Interviewer: The target is an EF-hand domain-containing protein from Actinomycetes, possibly just one domain of it: MTTSVQLDRTQKRFDLWDINGDGQIDRSDWNAEAERILQAFGEAPGTPAAKQLLDAYLGMWAFFADKAGIDEHTGALTPEQFNHIAEEHILENGGAGFARVVTPTIQAIVELVDVDGDGQVNPAEFKSWLDAIGVRDVNPLEAFAQIDANGDGQLSVEELVQAVRAFHLGEIDVPLLGR

The starting binder is: HESEEERRERFRRTARKQAFIGRRLIEFFERGGPEERAFSIRSARHLVEVAERQDNPLALAEALRALAYLLANQ

Designer: All structures and changes in binding described here are predicted, not measured.

Interviewer: What happens when the binder takes phenylalanine 28 to alanine and leucine 47 to valine?

Designer: Predicted affinity is lower. Phe28, on the first helix, rests against the target's Lys127 and Pro140, and Leu47, on the second, against its Val115. Shrinking both probably sacrifices packing, but the new complex is too uncertain to tell.

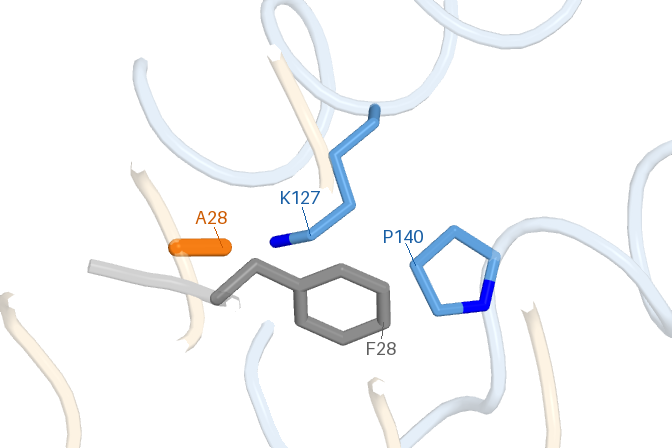
Phenylalanine 28 to alanine beside Lys127 and Pro140, with the old side chain gray, the new one orange and target residues blue. Throughout, dashed lines are the polar contacts of just the one model drawn; a bond that most other predictions lack is treated as absent in the text.

Interviewer: What about arginine 24 to asparagine with arginine 31 to asparagine?

Designer: Predicted binding is improved, making this the running best. Arg24 lies against the target's Asp131, whereas Asn24 hydrogen-bonds to its Ser128. Position 31 makes no lasting contact either way. A shorter polar residue may fit better at 24, though neither mutation is isolated.

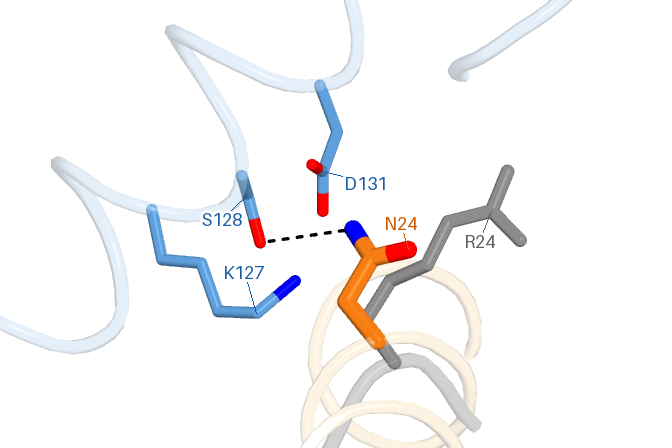
Arginine 24 to asparagine, with the target's Lys127, Ser128 and Asp131.

Interviewer: And lysine 17 to alanine with leucine 47 to methionine?

Designer: Predicted affinity is much higher, and both carry forward into the running best. Lys17 hydrogen-bonds to the target backbone at Glu111 and Asp114 and touches Leu112 and Val115. Ala17 only grazes the last two, and Met47 loses steady contact with Val115. These losses don't explain the gain, although the binder's Phe20 now also reaches the target's Asp131.

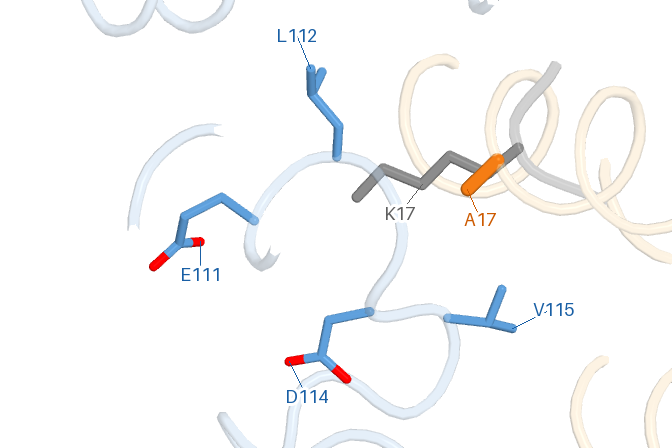
Lysine 17 to alanine, with the target's Glu111, Leu112, Asp114 and Val115.

Interviewer: How does phenylalanine 20 to leucine fare with isoleucine 21 to histidine?

Designer: The design is predicted to be severely damaging. Phe20 nestles among the target's Ala40, Phe41, Ser128, Asp131 and Ala132, while neighboring Ile21 makes only glancing contacts. Leucine may not cover the ring's broad site, but no reliable arrangement emerges, and histidine could share the blame.

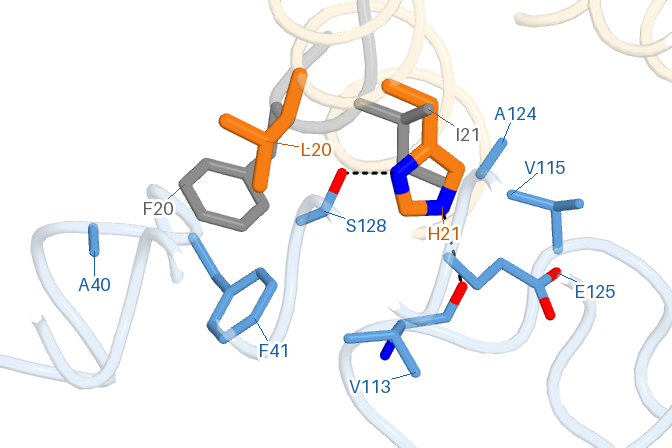
Phenylalanine 20 to leucine and isoleucine 21 to histidine, near the target's Ala40, Phe41, Ala124 and Ser128.

Interviewer: Asparagine 24 to methionine, together with glutamine 54 to arginine?

Designer: This is computed to be strongly unfavorable. In the running best, Asn24 hydrogen-bonds to the target's Ser128 and Asp131, and Gln54, on the second helix, to its Val115 backbone. Methionine cannot offer comparable bonds, and arginine changes reach and charge. Either could matter, since the binder's placement becomes uncertain.

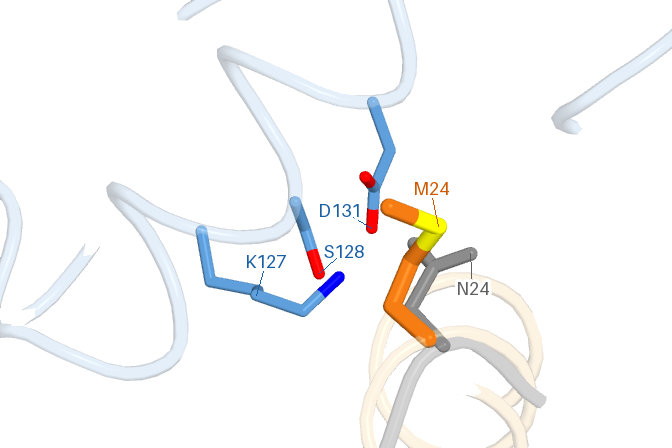
Asparagine 24 to methionine, laid onto the earlier design's pose beside the target's Lys127, Ser128 and Asp131.

Interviewer: What comes of phenylalanine 20 to tyrosine and leucine 25 to tryptophan?

Designer: Predicted binding is greatly reduced. Tyr20 keeps much of the ring's packing and adds hydrogen bonds to the target's Asp131 and Ala132 backbone. Where Leu25 brushes the target's Ala124, Trp25 hydrogen-bonds to its backbone and also meets Pro123 and Lys127. The binder's Phe39 loses Ala124, hinting at crowding, but the contacts don't account for so large a drop.

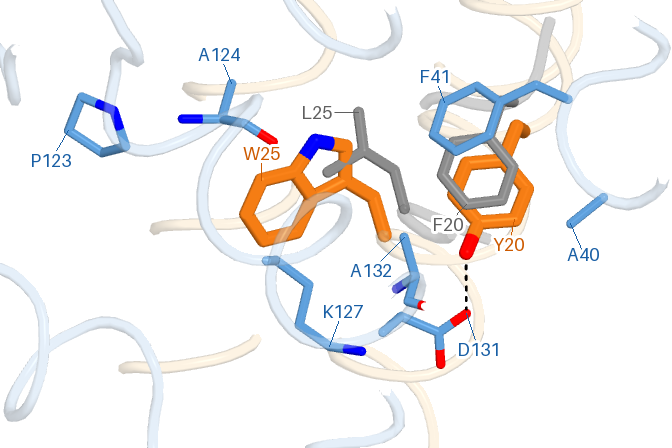
Phenylalanine 20 to tyrosine and leucine 25 to tryptophan, with the target's Phe41, Ala124, Lys127, Asp131 and Ala132.

Interviewer: And isoleucine 21 to tyrosine with asparagine 24 to serine?

Designer: Predicted affinity is far lower. Tyr21 presses against the target's Val115, Ala124 and Glu125, which isoleucine only skims. Ser24 keeps the hydrogen bond to its Asp131 but merely touches Ser128. The ring may be too bulky, though the contacts show no clear cause.

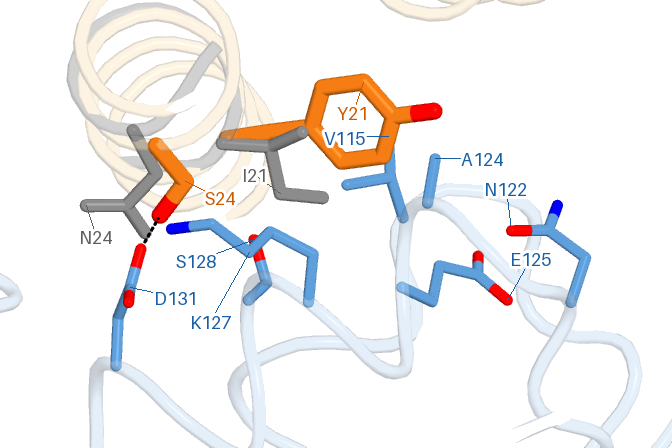
Isoleucine 21 to tyrosine and asparagine 24 to serine, with the target's Val115, Ala124, Glu125, Ser128 and Asp131.

Interviewer: What does glutamine 18 to phenylalanine do alongside phenylalanine 20 to tryptophan?

Designer: The pair is predicted to be very damaging. Gln18 sits against the target's Val115, and Phe20 fills the site beside its Phe41. Tryptophan might be too large there, but the model cannot settle on a complex.

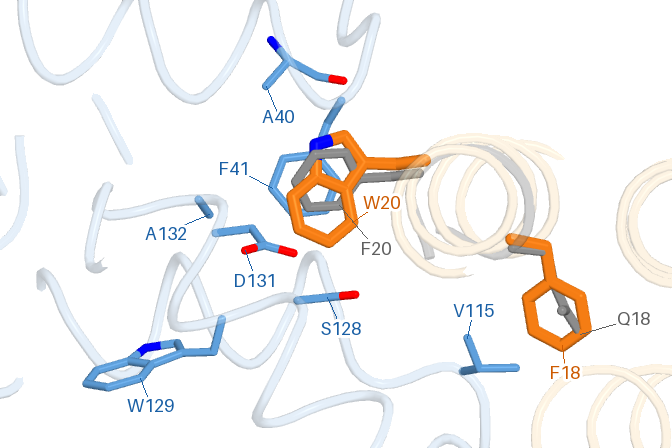
Glutamine 18 to phenylalanine and phenylalanine 20 to tryptophan, laid onto the earlier design's pose near the target's Phe41, Val115 and Trp129.

Interviewer: Suppose glutamine 18 to phenylalanine is paired with asparagine 24 to serine?

Designer: That is computed to be favorable and becomes the running best. Phe18 gives the target's Val115 a nonpolar partner in place of glutamine. Ser24 hydrogen-bonds to the target's Lys127 and Asp131 while touching Ser128, and the binder's Glu27 gains a salt bridge to Lys127. Both mutations appear in earlier losing designs, which suggests Tyr21 and Trp20 cause those losses.

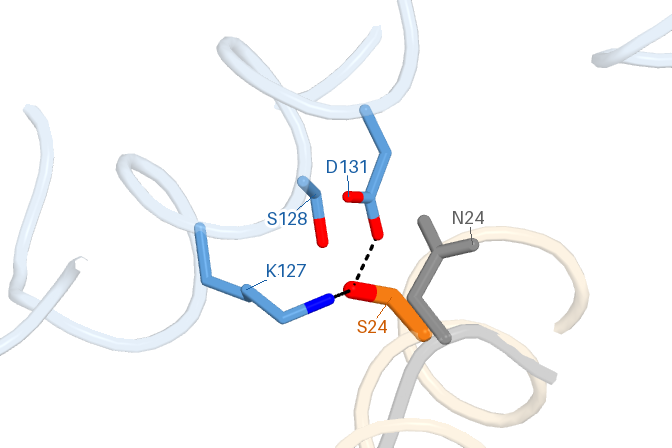
Asparagine 24 to serine, with the target's Lys127, Ser128 and Asp131.

Interviewer: How about phenylalanine 20 to valine and phenylalanine 28 to glutamine?

Designer: Predicted binding is sharply reduced. This removes the ring beside the target's Phe41 and the one against its Lys127, Pro140 and Leu141. Small valine and polar glutamine probably replace that packing poorly, though there is no trustworthy structure to inspect.

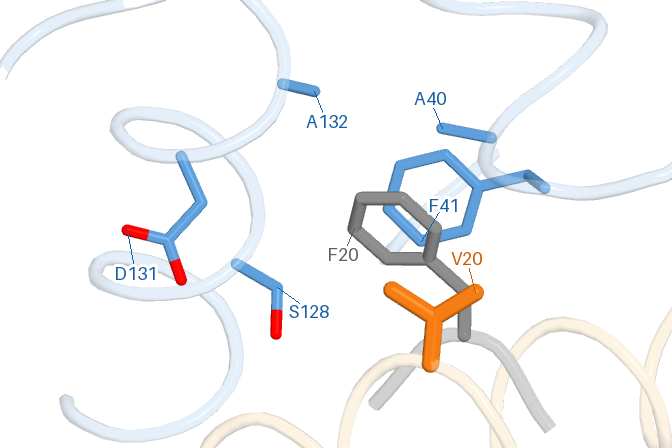
Phenylalanine 20 to valine, with the target's Ala40, Phe41, Ser128, Asp131 and Ala132.

Interviewer: Isoleucine 21 to threonine, with phenylalanine 28 to leucine?

Designer: The design is predicted to be tolerated, about level with the running best, which stays. Thr21 trades glancing contacts for firmer ones with the target's Ala124 and Ser128, including a hydrogen bond to the serine. Leu28 keeps the target's Lys127 and Pro140 but loses Leu141, and the binder's Ser24 loses its bond to Lys127. Gains and losses may cancel.

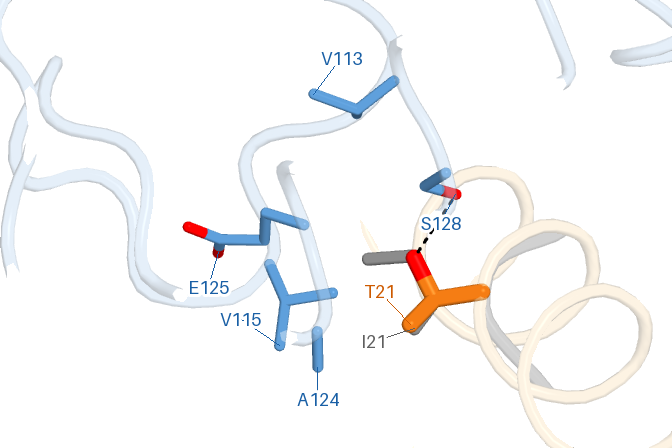
Isoleucine 21 to threonine, with the target's Val113, Val115, Ala124, Glu125 and Ser128.

Interviewer: What follows from serine 24 to asparagine and glutamate 27 to tryptophan?

Designer: Predicted affinity is much lower. Tryptophan removes possible repulsion from the target's Asp131, but cannot form Glu27's salt bridge with its Lys127. The new arrangement is unreliable. Since Asn24 serves in earlier running bests, Trp27 is the likelier cause.

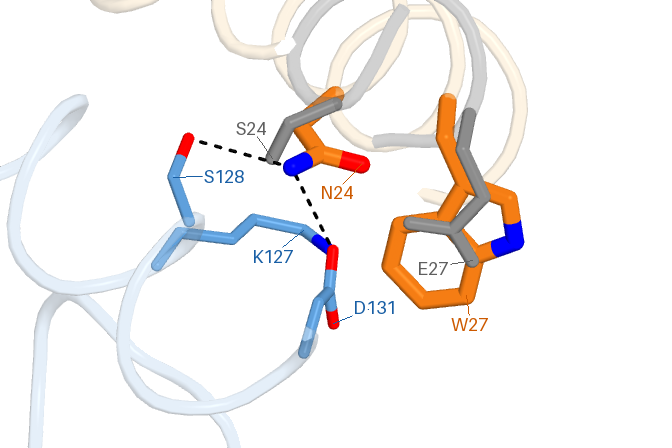
Serine 24 to asparagine and glutamate 27 to tryptophan, with the target's Lys127, Ser128 and Asp131.

Interviewer: And arginine 23 to threonine with phenylalanine 28 to isoleucine?

Designer: They are computed to be highly unfavorable. Arg23 hydrogen-bonds to the target's Ala40 backbone, probably beyond threonine's reach. Isoleucine branches close to the backbone and may fit against the target's Pro140 less well than phenylalanine or leucine. With the complex poorly defined, both explanations are tentative.

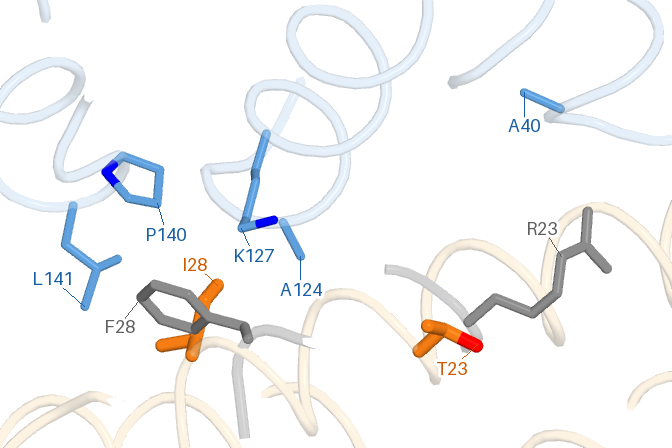
Arginine 23 to threonine and phenylalanine 28 to isoleucine, with the target's Ala40, Lys127, Pro140 and Leu141.

Interviewer: What about isoleucine 21 to lysine and phenylalanine 28 to tyrosine?

Designer: Predicted binding is heavily reduced, and the binder has no dependable placement. Lysine brings a long, charged chain where Ile21 skims the target's Val113, Val115 and Ala124. Tyrosine adds a hydroxyl near its nonpolar Pro140 and Leu141. Either might be hard to accommodate.

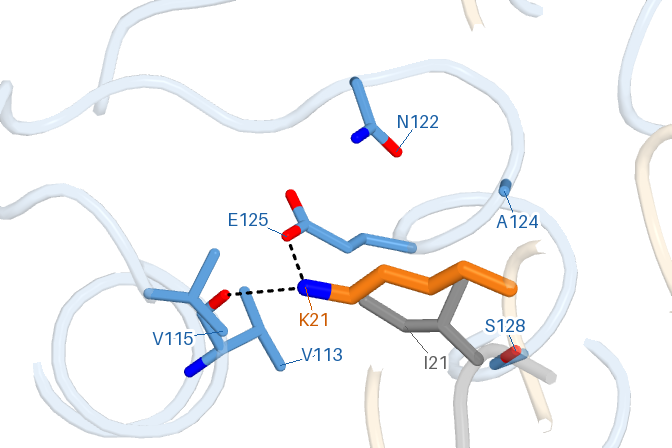
Isoleucine 21 to lysine, with the target's Val113, Val115, Ala124 and Glu125.

Interviewer: And serine 24 to glycine with phenylalanine 28 to alanine?

Designer: Predicted affinity is lower. Gly24 lacks serine's hydrogen bonds to the target's Lys127 and Asp131, and Ala28 just grazes Lys127, leaving Pro140 and Leu141. The binder's Ile21 and Leu25 settle closer to the target, apparently without compensating.

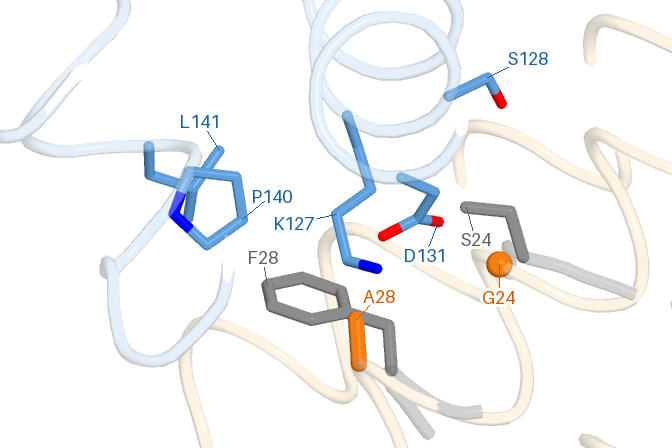
Serine 24 to glycine and phenylalanine 28 to alanine, with the target's Lys127, Asp131, Pro140 and Leu141.

Interviewer: Which design is best overall?

Designer: The one carrying Ala17, Phe18, Ser24, Asn31 and Met47, which has a confidently modelled interface and much higher predicted affinity than the start: HESEEERRERFRRTARAFAFIGRSLIEFFENGGPEERAFSIRSARHMVEVAERQDNPLALAEALRALAYLLANQ

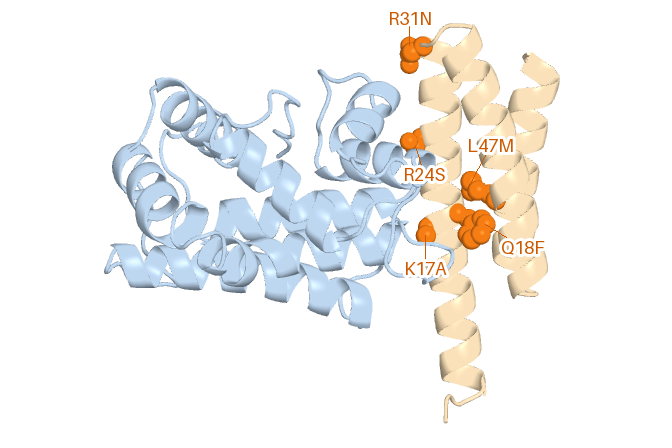
The final complex, with the target pale blue, the binder pale orange and side chains that differ from the start as orange spheres.

Interviewer: What does this target want from a binder?

Designer: The predictions favor nonpolar packing, mostly from the first helix: Phe18 against the target's Val115, Phe20 by its Ala40 and Phe41, and phenylalanine, or perhaps leucine, at 28 against its Pro140. From the second helix, Phe39 covers the target's Pro123, Ala124 and Leu141.

Polar groups complete the fit. A small hydrogen-bonding residue at 24 and glutamate at 27 suit the target's Lys127, with the former also engaging Asp131, while the binder's Arg23 and Gln54 bond to the target backbone. Alanine at 17 with methionine at 47 is favored over the starting pair.

Because mutations come in pairs, individual blame is uncertain, but the predictions argue against replacing Phe20, placing histidine, tyrosine or lysine at 21, and cutting 28 down to alanine. Extra contacts from bulkier side chains do not guarantee better predicted binding.